# Fitting a minibinder to ribonuclease VapC

The surface this binder covers on ribonuclease VapC, from Micromonosporaceae, is mostly helical. Leucines and a tryptophan form a nonpolar patch, and beside it lies a polar stretch rich in arginine. The 92-residue minibinder meets this surface chiefly through its first and fifth helices.

Target sequence: MTPPPGLYLIDTSAWGRLRQPIVGKRILALLEERLAATCLPLDLEDGRSARDFRNAMTIRARRAELMIDLPITPAVATRARDLQLALTARGHHRAASPVDLMVAASAAEYAATVLHYDRDFDLLAEVGGPRSEWVSPPGTLA

Starting binder: MSKFLKYLRKFVENPDDVSEDEFFDEFLQDLLIEFKDNPEVRDQLKPILKNRDLSDKELKKAFKKILKHVDDLGEDDDIYARIEFIMDFLIP

Predicted complex (target, then binder):
Amino acid sequence: MTPPPGLYLIDTSAWGRLRQPIVGKRILALLEERLAATCLPLDLEDGRSARDFRNAMTIRARRAELMIDLPITPAVATRARDLQLALTARGHHRAASPVDLMVAASAAEYAATVLHYDRDFDLLAEVGGPRSEWVSPPGTLA
Amino acid sequence: MSKFLKYLRKFVENPDDVSEDEFFDEFLQDLLIEFKDNPEVRDQLKPILKNRDLSDKELKKAFKKILKHVDDLGEDDDIYARIEFIMDFLIP
């Protein structure tokens, strides 16, 4: 039930830049060490890119093989709601998408770090969200 | 080791001074050599190598045709996986 320590929850903003060498190198290392994690909102978001049914099956199987799933529990859901309110209290309620909120809540519940290329995770960290890491310094990638 | 990790590793071990276009050409040349004895795959790959002015949209269209052909013939899953890696990650 408890996932191993040292996990990185791989946000779409990082996964979607996999072909950029700095990102690919970082993510490959995590995948090979079994330190890469995913969660349902990220799986569903990646699945939207499927070309057809066979590709959808490949995307699902690939993610399940490569990454440790962090289950969406009632505690994750409560934390996501609380993070949205915390952003709202600072006037940032539109800054984080529902997916970003679920990702941040999941990472916080499982003590995982969000690996990303999305400034919204800096805002989430400021309001009690999880530790997060830019896969490359901001402004260095397209 | 999964086929995805195999191809990702090959991509990331590419030297920094080799352009993305040069890496892509080398990746396609490797496919052409590997499947030299499969004329249907070879004949679809050769035009892609010869016309490096193809847009990502045009490349996707060509690769979709190859994928359907490979799938229809029940060919080696490795051919399918390599082309799928290209489409999913190199020309997304």
């Amino acid at each position: 039930m408890t996932p191993p320590p040292g996990l990185y929850l791989i946000d779409t903003s990082a996964w979607g830049r996999l072909r950029q060498p700095i990102v690919g190198k970082r993510i490959l290392a995590l995948l090979e060490e079994r330190l890469a994690a995913t969660c349902l909102p990220l799986d569903l978001e990646d699945g939207r890119s499927a070309r057809d049914f066979r590709n959808a099956m490949t995307i699902r199987a690939r993610r399940a093989e490569l990454m440790i799933d962090l289950p969406i529990t009632p505690a994750v859901a409560t934390r996501a709601r609380d993070l949205q309110l915390a952003l709202t209290a600072r006037g940032h309620h539109r800054a984080a998408s529902p997916v970003d909120l679920m990702v941040a809540a999941s990472a916080a519940e499982y003590a995982a770090t969000v690996l990303h290329y999305d400034r919204d995770f800096d805002l989430l960290a400021e309001v009690g969200g999880p530790r997060s890491e830019w896969v490359s310094p901001p402004g260095t990638l397209a | 080791m999964s086929k995805f990790l195999k191809y990702l590793r090959k991509f990331v071990e590419n030297p920094d001074d080799v352009s993305e276009d040069e890496f892509f050409d080398e990746f396609l040349q490797d496919l052409l050599i590997e499947f030299k004895d499969n004329p249907e795959v070879r004949d679809q790959l050769k035009p892609i190598l010869k016309n490096r002015d193809l847009s990502d949209k045009e490349l996707k269209k060509a690769f979709k045709k190859i994928l359907k052909h490979v799938d229809d013939l029940g060919e080696d899953d490795d051919i399918y996986a390599r082309i799928e890696f290209i489409m999913d990650f190199l020309i997304p």

Every structure and binding effect described here is a computed prediction, not a measurement. Each candidate is made from the incumbent, the best design so far, and compared with it.

## Helices 1 and 5 against the target

The binder's Leu5 rests on the target's Leu31 and Leu66, while its Glu84 forms a salt bridge with target Arg51, hydrogen-bonds to Asn55 and touches Thr58. Is methionine in place of Leu5, with tyrosine in place of Glu84, harmful or helpful to the complex?

Very harmful, by prediction. No reliable bound arrangement emerges, and this candidate alone cannot show which edit is responsible.

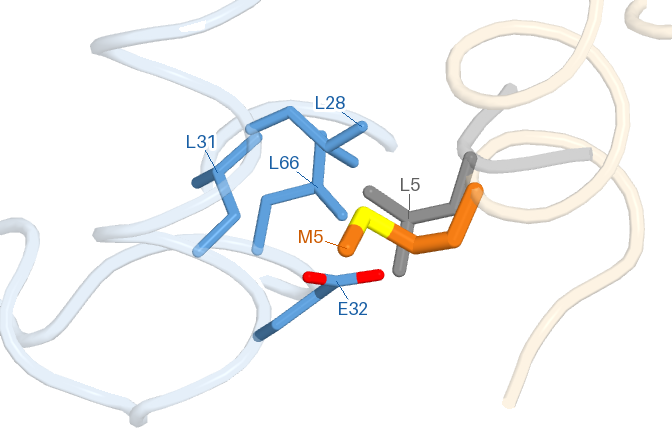
Methionine in place of Leu5, near target Leu31 and Leu66, with the old side chain gray, the new one orange and target residues blue. Throughout, dashed lines are the polar contacts of just the one model drawn; a bond that most other predictions lack is treated as absent in the text.

The binder's Phe4 nestles among the target's Trp15, Leu18, Arg62 and Leu66, and its loop residue Asp77 grazes target Arg54. Would histidine in place of Phe4, with asparagine in place of Asp77, tighten or loosen the grip?

Loosen it greatly, the prediction says, leaving the binder's placement uncertain. A more polar ring in nonpolar surroundings is a plausible cause, though the two edits are not separated.

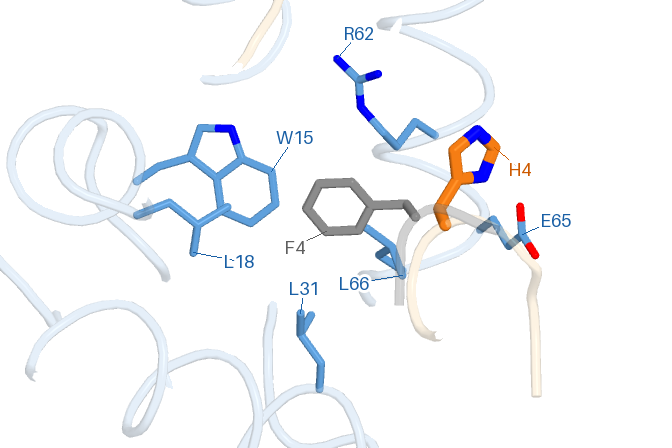
Histidine in place of Phe4, with target Trp15, Leu18, Arg62 and Leu66.

Tyr80, on the binder's helix 5, lies against the target's Arg54. Does aspartate in place of Tyr80 hurt or help binding?

It hurts predicted binding badly, and no convincing complex forms. Aspartate complements arginine in charge, but it is probably too short to replace the broad surface of the ring.

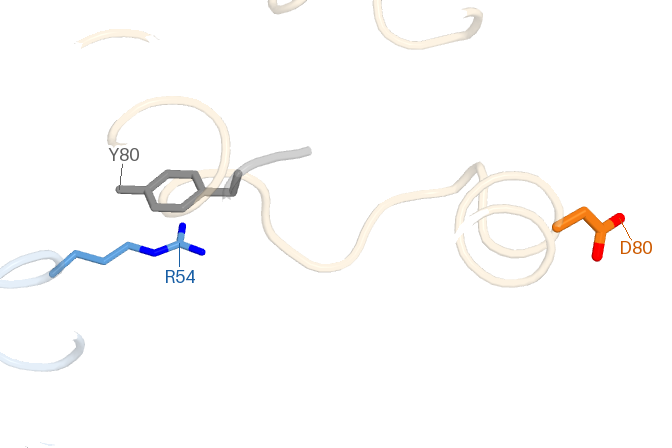
Aspartate in place of Tyr80, overlaid on the incumbent's pose beside target Arg54.

Arg9, on the binder's helix 1, leans on the target's Leu28 and forms a salt bridge with its Glu32. Would tyrosine in place of Arg9 make a stronger or a weaker candidate?

Much weaker, as modelled, with no dependable docking position. Tyrosine could cover a leucine, but it lacks the positive charge that likely matters opposite the glutamate.

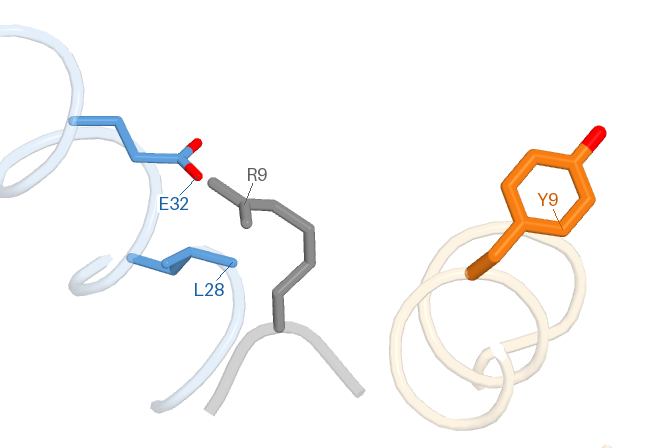
Tyrosine in place of Arg9, overlaid on the incumbent's pose beside target Leu28 and Glu32.

## Along the helices and around the rim

Phe11, on the binder's helix 1, rests against target Arg19, and the binder's loop residue Asp71 pairs with the charge of target Arg54. What would you expect from alanine in place of Phe11, with glycine in place of Asp71?

Expect roughly unchanged binding, so the incumbent stays. Ala11 makes no lasting contact, Gly71 only brushes target Arg54, and binder Asp16 loses its salt bridge to target Lys25. These interactions appear dispensable, unless the edits offset each other.

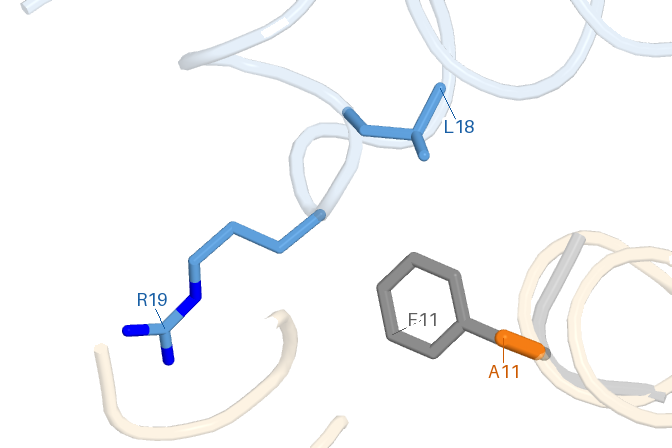
Alanine in place of Phe11, with target Leu18 and Arg19.

The binder's Ser2, on helix 1, skims target Glu65 and Leu66, and its Met87, on helix 5, lies against target Arg51. Is lysine in place of Ser2, with tyrosine in place of Met87, harmful or helpful?

Harmful, in the prediction. Lys2 finds no steady partner, while Tyr87 still meets target Arg51. Elsewhere, binder Asp16 and Asp88 lose their salt bridges to target Lys25 and Arg62 respectively, and binder Phe89 leaves target Trp15. This suggests a shifted fit, which either edit could cause.

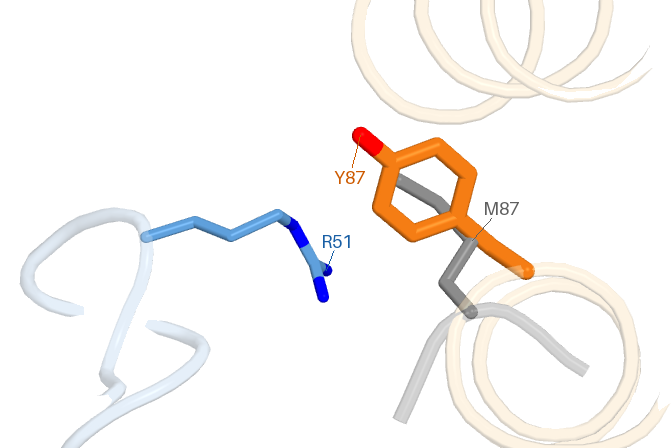
Tyrosine in place of Met87, beside target Arg51.

Val12, on the binder's helix 1, sits against the target's Gly24 and Lys25. Would aspartate in place of Val12 tighten or loosen the grip?

The predicted grip loosens sharply, and the binder has no clear seat. Glycine lets a neighboring helix approach closely, and burying a charge there probably costs more than the nearby lysine repays.

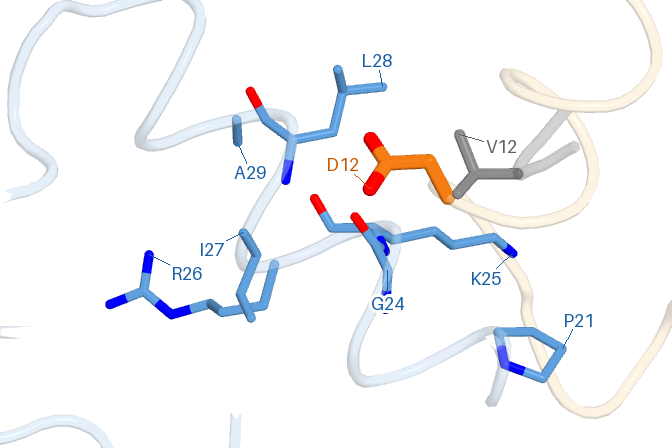
Aspartate in place of Val12, overlaid on the incumbent's pose near target Gly24, Lys25 and Leu28.

The binder's Glu84, on helix 5, engages target Arg51, Asn55 and Thr58. Does tyrosine in place of Glu84, on its own, hurt or help?

It hurts severely in the computation, which yields no trustworthy complex. The bulky ring likely fits poorly among these polar partners. This edit would suffice to explain the first candidate's result, leaving the effect of methionine at binder position 5 unknown.

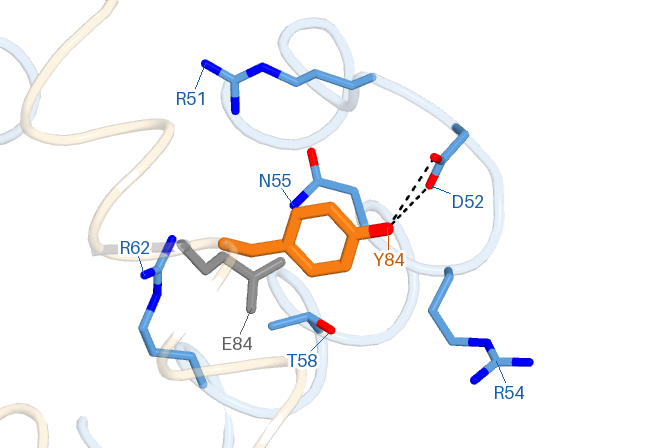
Tyrosine in place of Glu84, with target Arg51, Asn55 and Thr58.

Glu20, on the binder's helix 2, only just reaches the target's Arg19. Would lysine in place of Glu20 make a stronger or a weaker candidate?

Neither; it is predicted to be about equivalent and is not kept. Lys20 has no persistent contact, binder Asp16 loses its bridge to target Lys25, and binder Glu84 parts from target Thr58. Position 20 seems too peripheral for its charge to matter much.

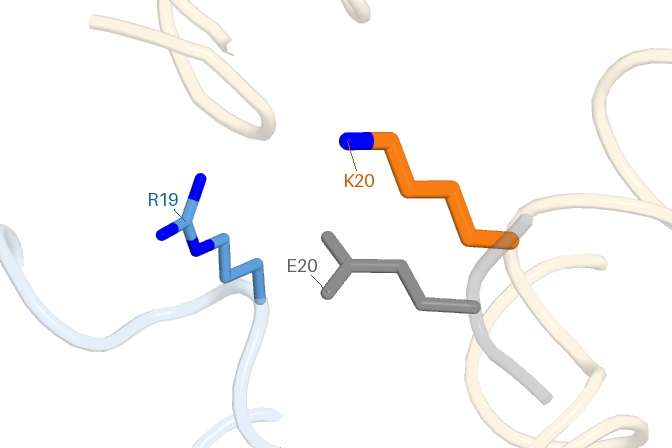
Lysine in place of Glu20, near target Arg19.

## The target's Arg19 loop and the Arg51 patch

Asp88, on the binder's helix 5, forms salt bridges with target Arg51 and Arg62 and hydrogen-bonds to Asn55. What would you expect from methionine in place of Asp88?

Expect weaker binding. Met88 settles on target Leu18, while binder Glu84 and Phe89 lose touch with target Thr58 and Trp15 respectively. The new nonpolar contact apparently cannot replace a negative charge held between arginines.

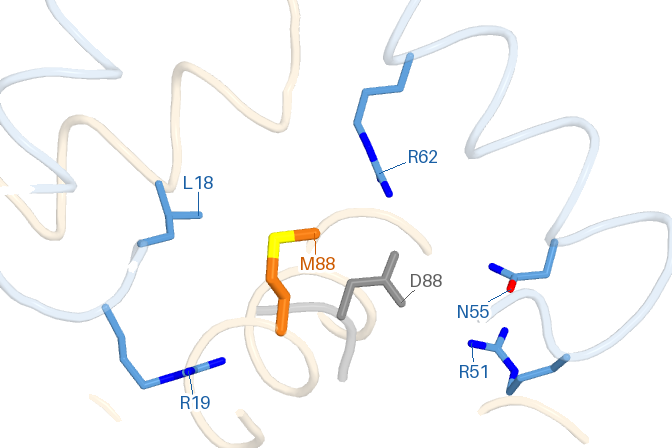
Methionine in place of Asp88, with target Leu18, Arg51, Asn55 and Arg62.

The binder's Phe11 lies against Arg19, in a target loop. Is tryptophan in place of Phe11 harmful or helpful to the complex?

Helpful, by prediction, and this candidate becomes the incumbent. Trp11 keeps the packing and adds a hydrogen bond to the backbone of target Arg19, and binder Leu90 now rests on that arginine too. The gain plausibly comes from a larger ring whose NH donates a bond that phenylalanine cannot.

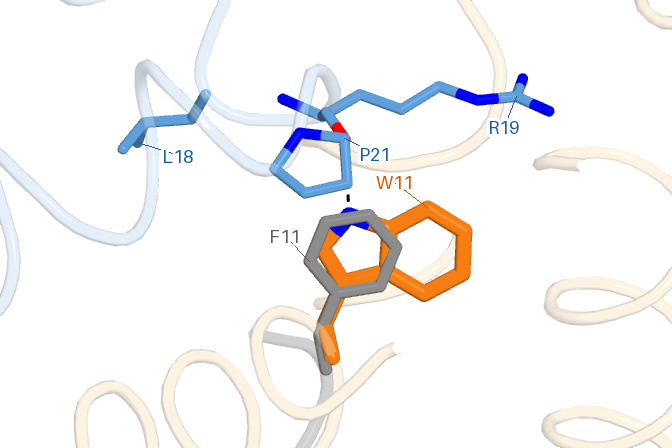
Tryptophan in place of Phe11, with target Leu18, Arg19 and Pro21.

The binder's Glu84 still bridges to target Arg51, bonds to Asn55 and touches Thr58. Would glutamine in place of Glu84 tighten or loosen the grip?

Tighten it, as modelled, so the edit joins Trp11 in the incumbent. Gln84 hydrogen-bonds to target Arg51 and Asn55, and binder Glu75 comes to rest on target Thr58. Taken with the tyrosine result, this suggests that size and hydrogen bonding matter more here than charge.

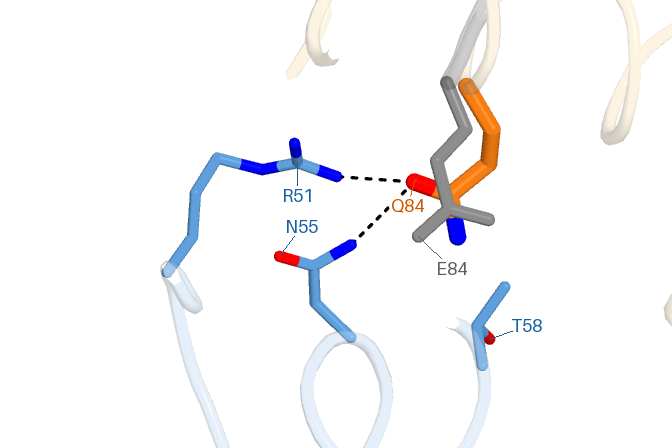
Glutamine in place of Glu84, with target Arg51, Asn55 and Thr58.

## The binder's C-terminal region and helix 4

Pro92, at the binder's tail, has no regular contact with the target. Does glutamine in place of Pro92 hurt or help binding?

Neither, in the prediction, and the incumbent stands. Gln92 is likewise unengaged, which probably explains the indifference, although binder Phe4 picks up contact with target Leu18.

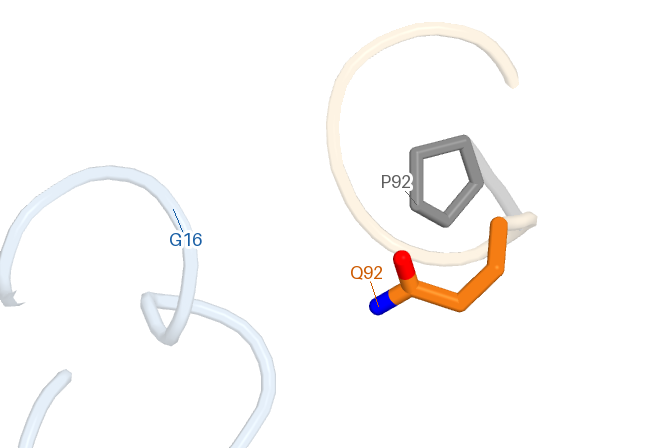
Glutamine in place of Pro92, with target Gly16.

The binder's Lys64, on helix 4, grazes target Arg51, and its Phe89, on helix 5, presses on target Trp15, Leu18 and Arg62. Would glutamate in place of Lys64, with isoleucine in place of Phe89, make a stronger or a weaker candidate?

Stronger, the computation suggests, and both edits are carried forward. Glu64 still only skims target Arg51, and Ile89 touches just target Leu18, so the contacts do not explain the gain. The charge reversal may suit this arginine-rich surface, but neither edit can be credited alone.

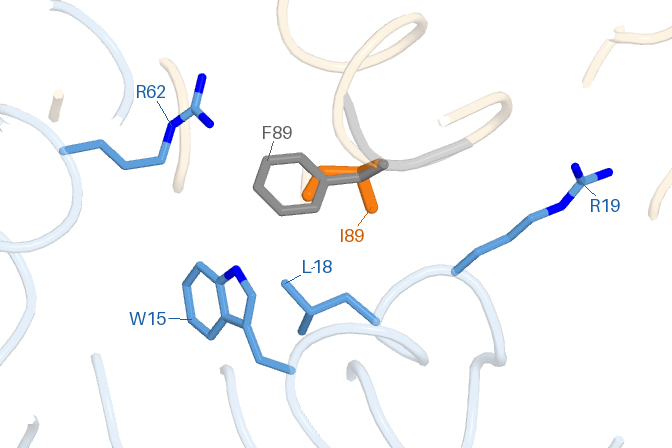
Isoleucine in place of Phe89, with target Trp15, Leu18, Arg19 and Arg62.

## The contact face of helix 1

The binder's Trp11 covers target Arg19 and hydrogen-bonds to its backbone. What would you expect from tyrosine in place of Trp11?

Expect weaker binding, so tryptophan stays. Tyr11 makes the same kinds of contact, which leaves the loss unexplained. Tryptophan's advantage may lie in its ring area or bond geometry, beyond simply having a donor.

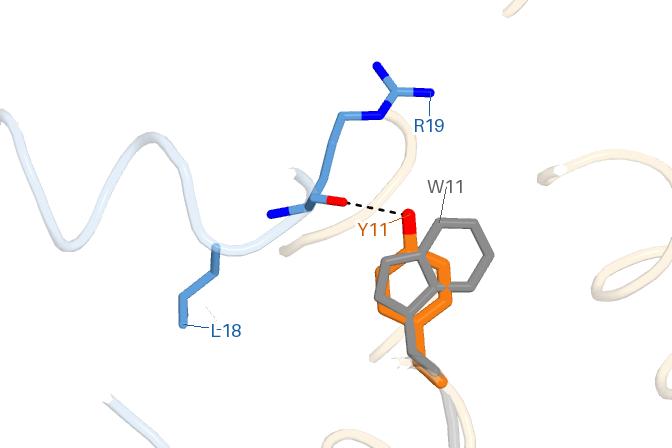
Tyrosine in place of Trp11, with target Leu18 and Arg19.

The binder's Arg9 still lies along target Leu28 and pairs with Glu32. Is phenylalanine in place of Arg9 harmful or helpful?

Very harmful, as computed, with no credible bound position. Both aromatic replacements fare alike, supporting the inference that this site needs arginine's charge or flexible reach.

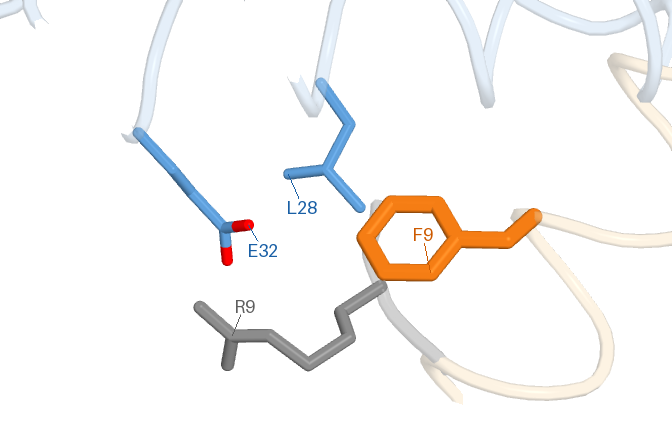
Phenylalanine in place of Arg9, overlaid on the incumbent's pose beside target Leu28 and Glu32.

In the incumbent, Phe4 fits against the target's Trp15, Arg62 and Leu66. Would leucine in place of Phe4 tighten or loosen the grip?

Loosen it greatly, by prediction, and the binder can no longer be placed with confidence. Leucine is also nonpolar, so the site probably depends on the size and flat shape of the phenyl ring.

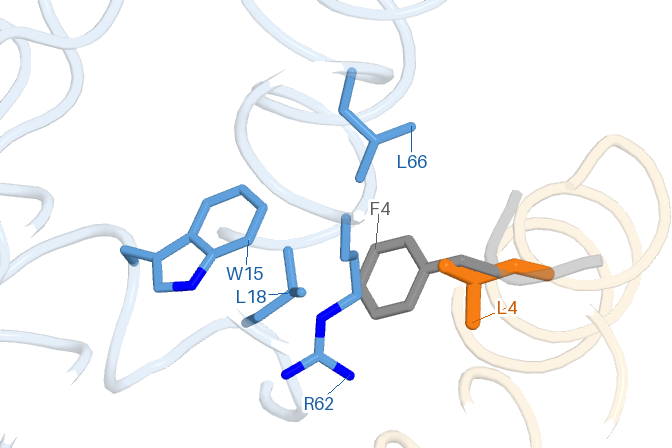
Leucine in place of Phe4, with target Trp15, Leu18, Arg62 and Leu66.

## The whole interface

The best design carries tryptophan in place of Phe11, glutamate in place of Lys64, glutamine in place of Glu84 and isoleucine in place of Phe89. It is predicted to be far better than the start, and its interface is modelled with confidence.

Its sequence: MSKFLKYLRKWVENPDDVSEDEFFDEFLQDLLIEFKDNPEVRDQLKPILKNRDLSDKELKKAFEKILKHVDDLGEDDDIYARIQFIMDILIP

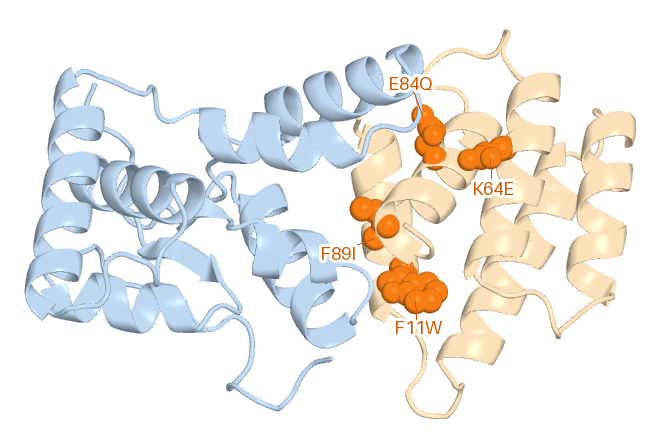
The final complex, with the target pale blue, the binder pale orange and side chains that differ from the start as orange spheres.

On the binder's helix 1, the predictions favor phenylalanine at position 4, arginine at 9 opposite target Glu32, tryptophan at 11 against target Arg19, and a compact nonpolar residue such as valine at 12. Binder Leu5 and Leu8 cover the target's leucines, though neither is tested alone.

On helix 5, they favor tyrosine at 80 against target Arg54, glutamine at 84 beside target Arg51, and aspartate at 88 between target Arg51 and Arg62. Isoleucine at 89 and glutamate at 64, on helix 4, are supported only as a pair, while binder positions 20 and 92 appear tolerant.

The predictions argue against aromatic rings at binder position 9, tyrosine at 11 or 84, leucine at 4 and methionine at 88. They also argue against aspartate at 12 or 80, where close packing seems worth more than an acid placed near the target's positive charge.